Student: The target is a DUF6884 domain-containing protein from Bacillaceae.

Target sequence: MKTLCIIPCGKKKIWDINPSAGAVQAQHAYVGDLHKKSQAYADVFCSDYRILSAKHGFLGKDDILYENYDVSFNHQKKYQISRERLKDQVKQEGLAEFDSIIALTGRKYIPVIYSVFPETADIQYPLYNQKGIGYILQALAKAVQEEKPLSWSGIL

Starting minibinder: GSSLSHEEFLELGRRLLAAEDEDEFFSLLLSMDDDDFFDDDEEFGELIEAYIELVREKRRRRQ

Structure prediction before any mutation:
Amino acid sequence: MKTLCIIPCGKKKIWDINPSAGAVQAQHAYVGDLHKKSQAYADVFCSDYRILSAKHGFLGKDDILYENYDVSFNHQKKYQISRERLKDQVKQEGLAEFDSIIALTGRKYIPVIYSVFPETADIQYPLYNQKGIGYILQALAKAVQEEKPLSWSGIL
Amino acid sequence: GSSLSHEEFLELGRRLLAAEDEDEFFSLLLSMDDDDFFDDDEEFGELIEAYIELVREKRRRRQ
Repeated sequence: MKTLCIIPCGKKKIWDINPSAGAVQAQHAYVGDLHKKSQAYADVFCSDYRILSAKHGFLGKDDILYENYDVSFNHQKKYQISRERLKDQVKQEGLAEFDSIIALTGRKYIPVIYSVFPETADIQYPLYNQKGIGYILQALAKAVQEEKPLSWSGIL
Repeated sequence: GSSLSHEEFLELGRRLLAAEDEDEFFSLLLSMDDDDFFDDDEEFGELIEAYIELVREKRRRRQ
């Protein structure tokens, strides 16, 4: 059984603390608590993961990033990935071919993920009902500490 | 940046969904910070559910 985890970037990037970092792999580019806890969860419970970036779409671990550009800060559409491009990534990278997909993103990304995966994909949203970042961080940390994955009822 | 007030964001979202503008609503969601969840906001939850239903409806129309 192969499980794909979709995890958030978070706002904090390696270049915020080391402006000289240059090009890095995506797995090292995001350094905030939300991202780190999501990555730790994926490492324990999932076969692979993708980082969901507003600019880049689905990033694999080994994808090379040169200098992060905060799309939310700029809010210019030319810096955002389009819905059609994100759907193309799902197809081209075979992301819907995993037996299960676990979305560890916040509420804003749930409809984004829903809209770009085929209707037949088995996508779980275990953080859907968490009512804030603090509860999300606590749930992720507890799951890893206890080696017990988050559960979800399967209803959007 | 994203200087829309919370109320302005929700109003824009409602208008985009009423217009069935799937791509502009998608872009609106991407404009939020990753750490910004609108905690406890039932109206935001309703927008999320409405967008999901719009996606479902458009899929049915293509059959």

All structures here, and all verdicts on binding, are computed rather than measured.

In the binder's loop, D39 rests on target K131 and G132, and D41 grazes target R107. Should D39F with D41T be avoided?

Tutor: No, predicted binding improves, and this variant becomes the incumbent. F39 lies against target K108, and the backbone of binder residues 39 to 41 hydrogen-bonds to R107. The loop probably fits better, though neither replacement can take sole credit.

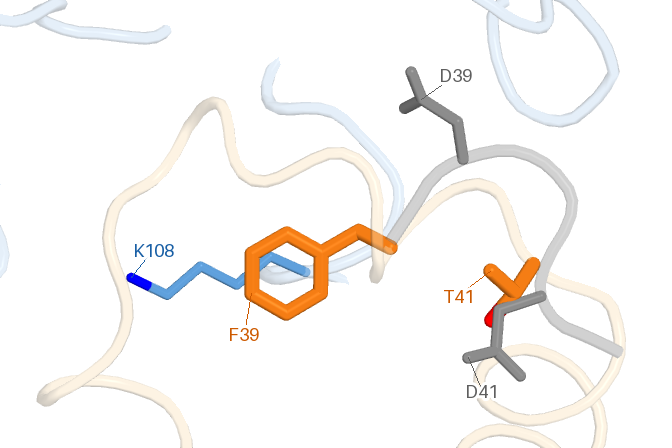
D39F and D41T near target K108, with the old binder overlaid on the new pose; old side chains are gray, new ones orange and target residues blue. Each close-up shows one of several predicted models, with close polar atoms joined by dashes; only those that persist from model to model count as bonds in the text.

Student: In binder helix 3, Y51 contacts target P111 and S115, while R59 hydrogen-bonds to the backbone of target Y114 and F117. Does Y51T with R59W make the binder less effective?

Tutor: Yes, far less by prediction, and no reliable pose emerges. Threonine lacks tyrosine's reach and tryptophan lacks arginine's flexible, charged tip, so either could be responsible.

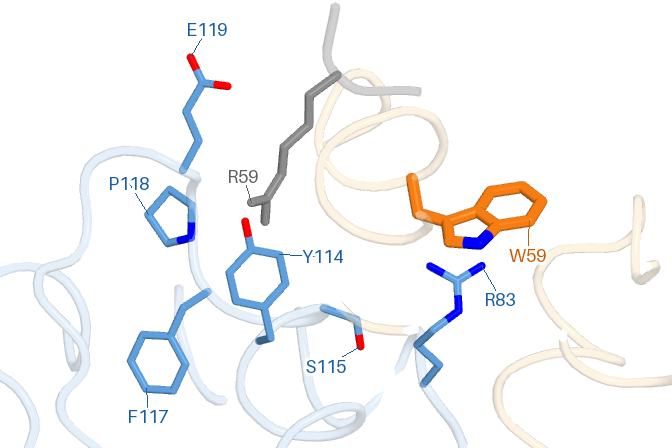
R59W overlaid on the earlier design's pose, near target Y114, F117 and E119.

Student: Binder loop residue D33 brushes target K11, H75 and K108. What is the expected affinity change for D33Q?

Tutor: A decrease. Q33 only skims target S72 and K108, and binder T41 loses its bond to R107, suggesting a loop shift.

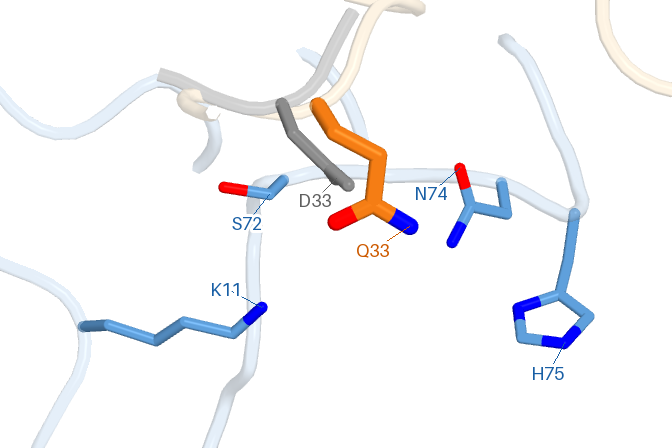
D33Q near target K11, S72 and H75.

Student: In binder helix 2, F26 sits against target S82, R83, L86 and V112, and L30 against A54, Q80 and Y109. Describe the change in predicted affinity from F26W with L30D.

Tutor: It falls sharply, with no trustworthy pose. Tryptophan may crowd its site, or aspartate may bring charge into a largely nonpolar patch.

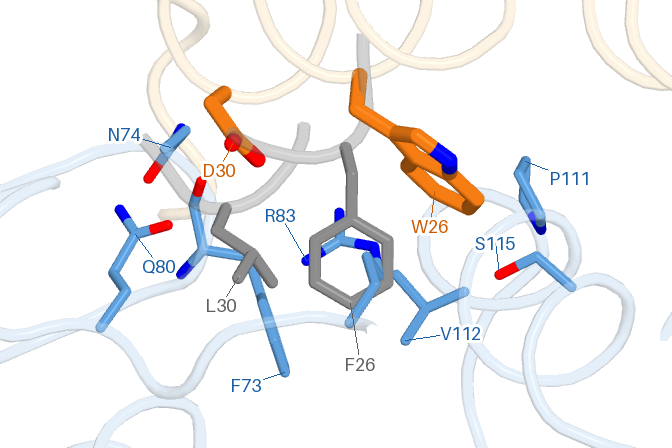
F26W and L30D near target Q80, R83 and V112.

Student: Should D33L, at that lightly touching loop position, be avoided?

Tutor: Yes, modelled binding drops. L33 reaches target L52, A54 and Y109, but binder L30 loses Y109 and binder D34 loses its salt bridge to K108. The leucine seems to displace useful neighbours.

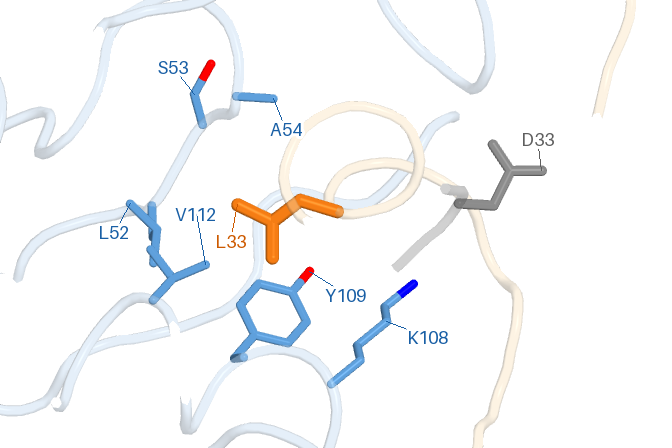
D33L near target L52, A54 and Y109, with the old binder overlaid on the new pose.

Student: Binder F25, in helix 2, leans on target P111. Does F25Y make the binder less effective?

Tutor: Yes, in the prediction. Y25 keeps no stable target contact; perhaps its hydroxyl suits this nonpolar spot poorly.

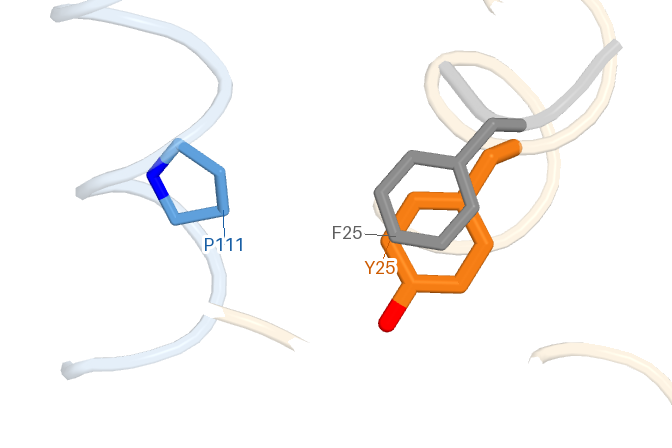
F25Y near target P111.

Student: Binder loop residues M32 and T41 make backbone hydrogen bonds to target K108 and R107, respectively. What is the expected affinity change for M32Y with T41A?

Tutor: A large decrease, without a dependable pose. Side chains can influence where the backbone lies, so either replacement might unsettle the loop.

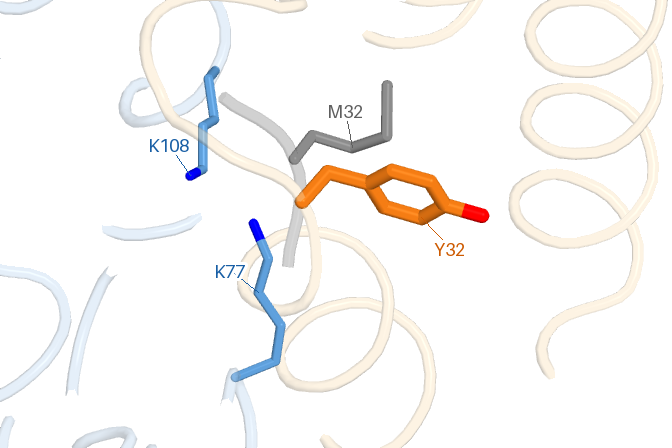
M32Y near target K77 and K108.

Student: In binder helix 3, F44 lies along target R107 and K108, and R56 hydrogen-bonds to target Y114. Describe the change in predicted affinity from F44H with R56Q.

Tutor: It falls steeply. Q56 still bonds to Y114, whereas H44 has no lasting contact. That casts suspicion on the smaller, more polar histidine, without proving it responsible.

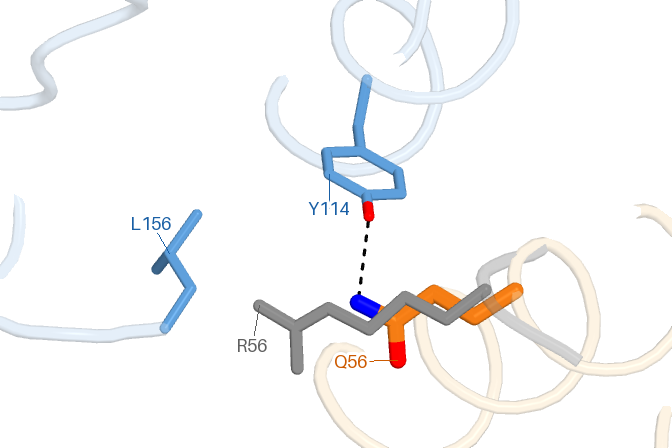
R56Q near target Y114 and L156.

Student: Binder F39 touches target K108 and bonds to R107 through its backbone. Should F39L be avoided?

Tutor: Yes, predicted binding weakens. L39 keeps the backbone bond but leaves K108, and binder D34 loses target Y109. A broad ring probably covers lysine's hydrocarbon stem better.

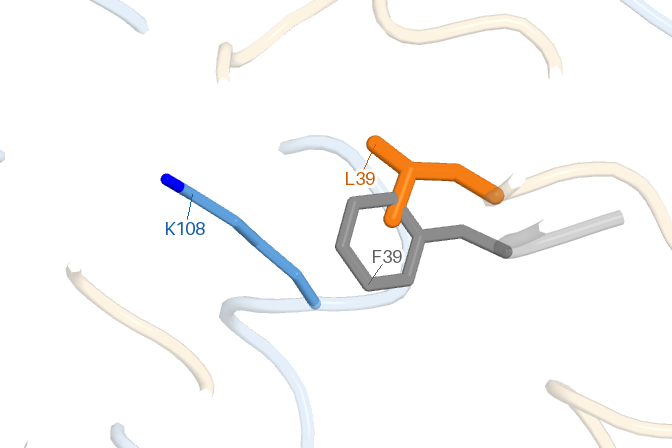
F39L near target K108.

Student: Binder D33 still only brushes the target. Does D33Y make the binder less effective?

Tutor: Yes, much less in the model. Y33 settles on target A54 and Y109, while the L30 contact and D34 salt bridge disappear, as they do with leucine. A bulky group here apparently competes with its neighbours.

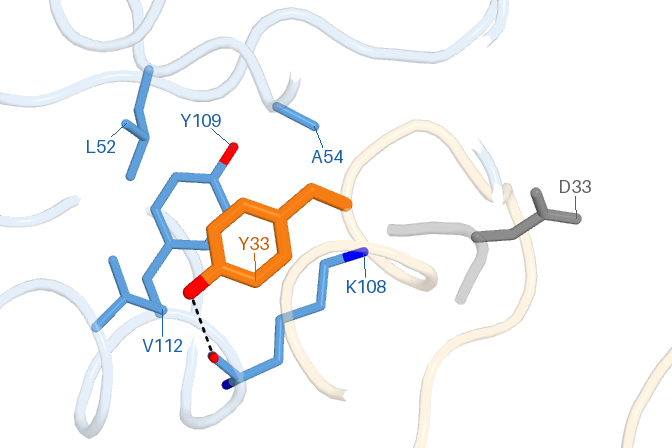
D33Y near target A54, K108 and Y109, with the old binder overlaid on the new pose.

Student: Binder loop residue D40 touches target K131 and makes a backbone bond to R107. What is the expected affinity change for D40E?

Tutor: An increase, making this the incumbent. E40 keeps the R107 bond but leaves K131, and binder R56 gains a bond to the backbone of target L156. The longer acid may sit more comfortably on this basic surface, but the contacts don't clearly explain the gain.

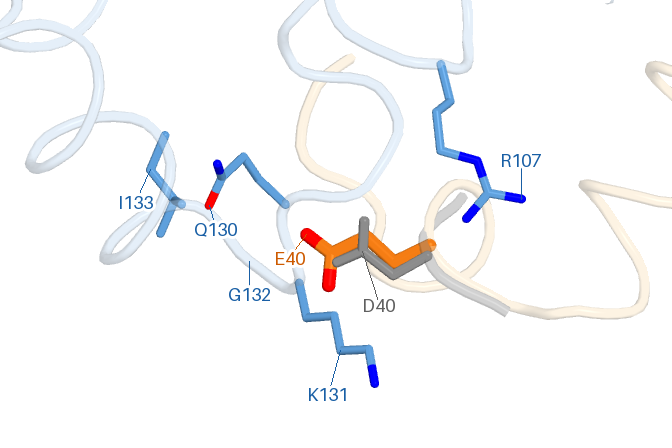
D40E near target R107, K131 and G132.

Student: Binder L30 contacts target A54, Q80 and Y109, and F39 contacts K108 and R107. Describe the change in predicted affinity from L30F with F39L.

Tutor: It falls a long way. L39 keeps its contacts, but F30 moves onto target Y109 and V112, and binder F26 loses target I81 and S82. The larger ring may shift helix 2, although F39L is also unfavorable alone.

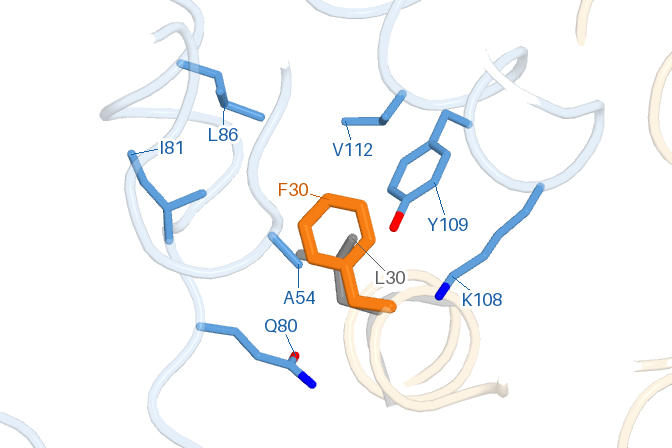
L30F near target A54, Y109 and V112.

Student: Binder R56 now hydrogen-bonds to target Y114 and the L156 backbone. Should R56I be avoided?

Tutor: Yes, computed binding drops. I56 merely grazes L156, and its nonpolar side chain can make neither bond, which likely explains the loss.

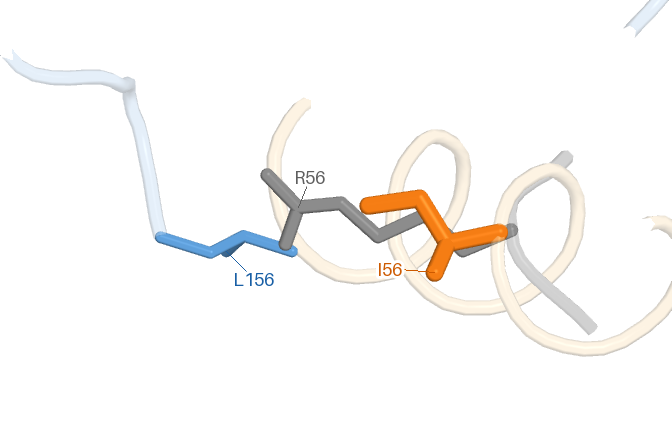
R56I near target L156, with the old binder overlaid on the new pose.

Student: Binder T41 makes a backbone bond to target R107, while E42, in helix 3, has no steady partner. Does T41D with E42D make the binder less effective?

Tutor: Yes, far less by prediction. D41 scarcely reaches R107, D42 remains unengaged, and binder F39 loses K108. This hints that threonine helps shape the loop, though E42D could contribute.

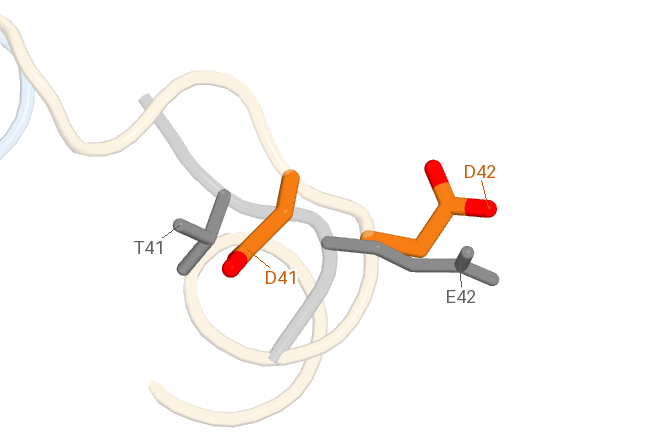
T41D and E42D, with no target residue close enough to draw.

Student: What is the expected affinity change for D33K, where the binder's aspartate skims target K11, H75 and K108?

Tutor: None to speak of, so the incumbent stays. K33 just brushes K108. Negative charge therefore seems dispensable here, which leaves glutamine's penalty without a simple explanation.

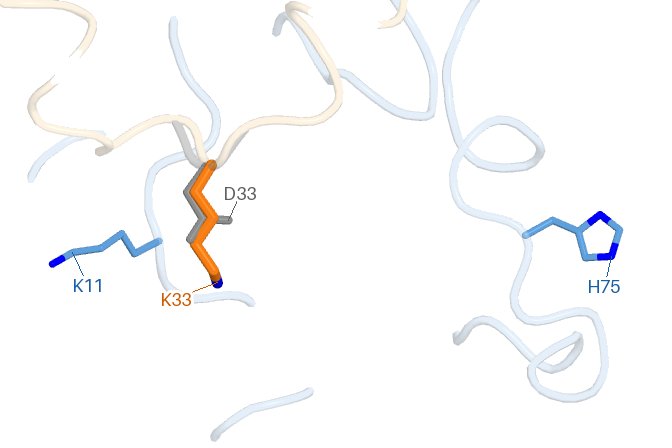
D33K near target K11 and H75.

Student: Binder E22, in helix 2, lies against target R83 and forms a salt bridge with it. Describe the change in predicted affinity from E22Q.

Tutor: It holds steady, and E22 stays. Q22 keeps the packing without the salt bridge, so that charge pair probably adds little.

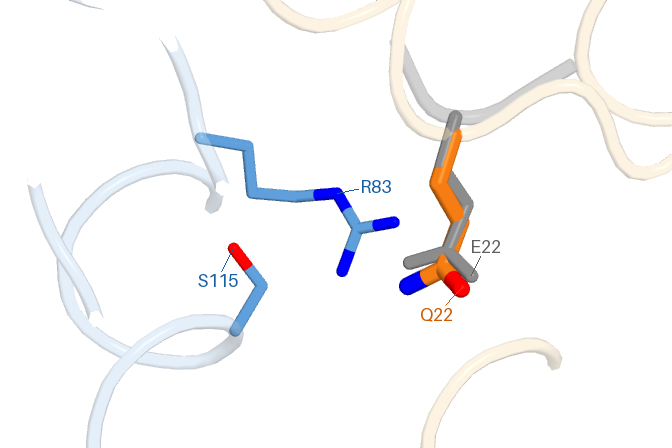
E22Q near target R83 and S115.

Student: Binder L29, in helix 2, touches target P111, and loop residue D35 grazes target K11. Should L29V with D35E be avoided?

Tutor: Yes, predicted binding drops heavily. V29 contacts K108, and E35 reaches target G10, K11, L34 and I133. Meanwhile binder D34 loses its bond to Y109, and F26 loses I81 and S82. The new contacts may pull the binder out of position.

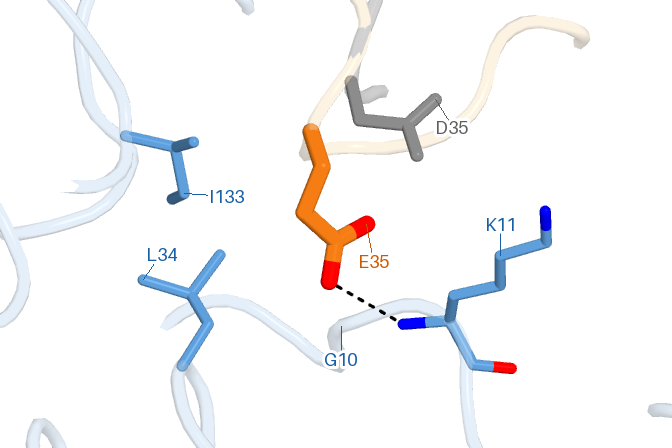
D35E near target G10, K11, L34 and I133.

Student: Binder I52, in helix 3, rests on target Y114 and L156. Does I52F make the binder less effective?

Tutor: Yes, according to the model. F52 adds target I110 and Y125, but binder F26 loses I81, S82 and L86. Extra bulk on one helix may tilt the other away.

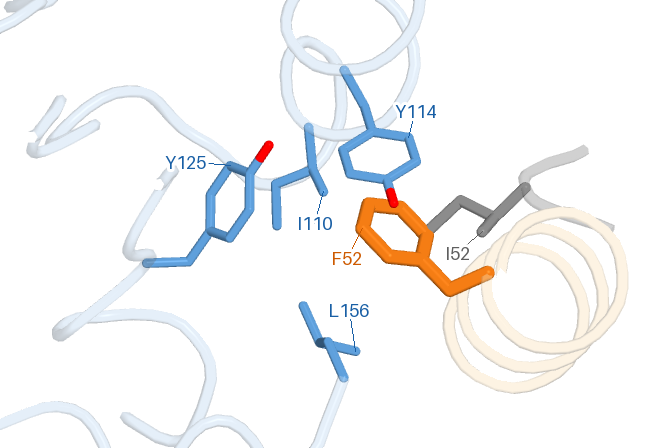
I52F near target I110, Y114, Y125 and L156.

Student: Binder L29 touches target P111, and F44 lies along R107 and K108. What is the expected affinity change for L29V with F44Y?

Tutor: An increase, giving a new incumbent. V29 contacts K108, while Y44 keeps the old ring's partners, adds P111 and hydrogen-bonds to the K108 backbone. That bond is a plausible cause, but neither replacement appears alone. Since L29V also occurs in a much poorer variant, its partner evidently matters.

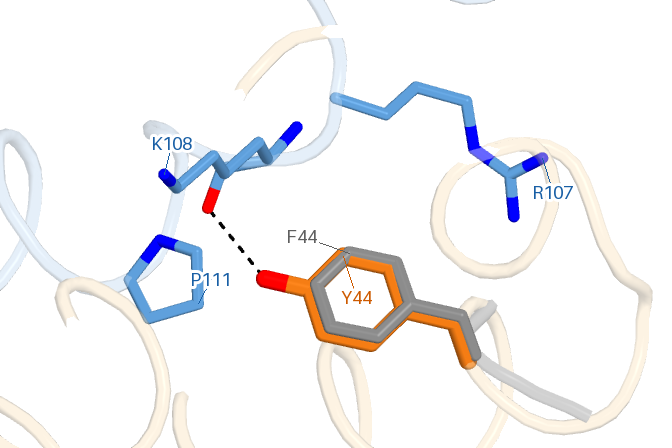
F44Y near target R107, K108 and P111.

Student: Which design is best overall?

Tutor: That last variant, carrying L29V, D39F, D40E, D41T and F44Y. It is predicted to bind far better than the start, with a confidently modelled interface.

Final sequence: GSSLSHEEFLELGRRLLAAEDEDEFFSLVLSMDDDDFFFETEEYGELIEAYIELVREKRRRRQ

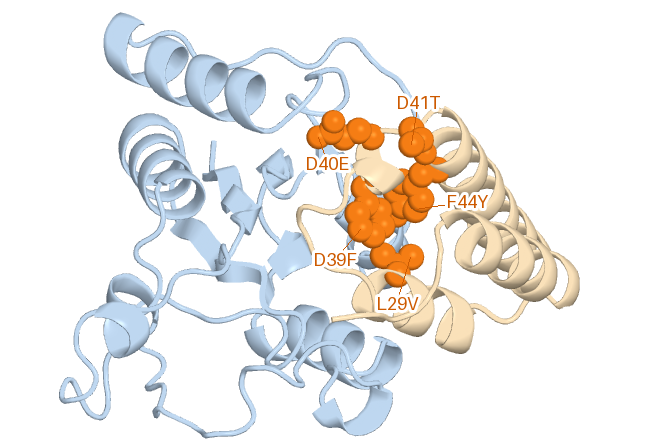
The final complex, with the target pale blue, the binder pale orange and side chains that differ from the start as orange spheres.

Student: What does this target want from a binder?

Tutor: The predictions favor a close fit around target R107 and K108: aromatic rings at binder positions 39 and 44, with E40 and T41 offering backbone bonds to R107, and D34 pairing with K108.

In binder helix 2, they favor keeping nonpolar F25 on target P111, F26 on the patch around L86 and V112, and L30 on A54 and Y109. In helix 3, they favor I52 against target Y114, with long hydrogen-bonding side chains at 51, 56 and 59 reaching target S115, Y114 and nearby backbone. Some of these preferences rest only on paired replacements.

The charges at binder 22 and 33 look negotiable. The predictions disfavor leucine, tyrosine or glutamine at 33, tyrosine at 25, leucine at 39, phenylalanine at 52 and isoleucine at 56, and more generally new contacts that displace established ones.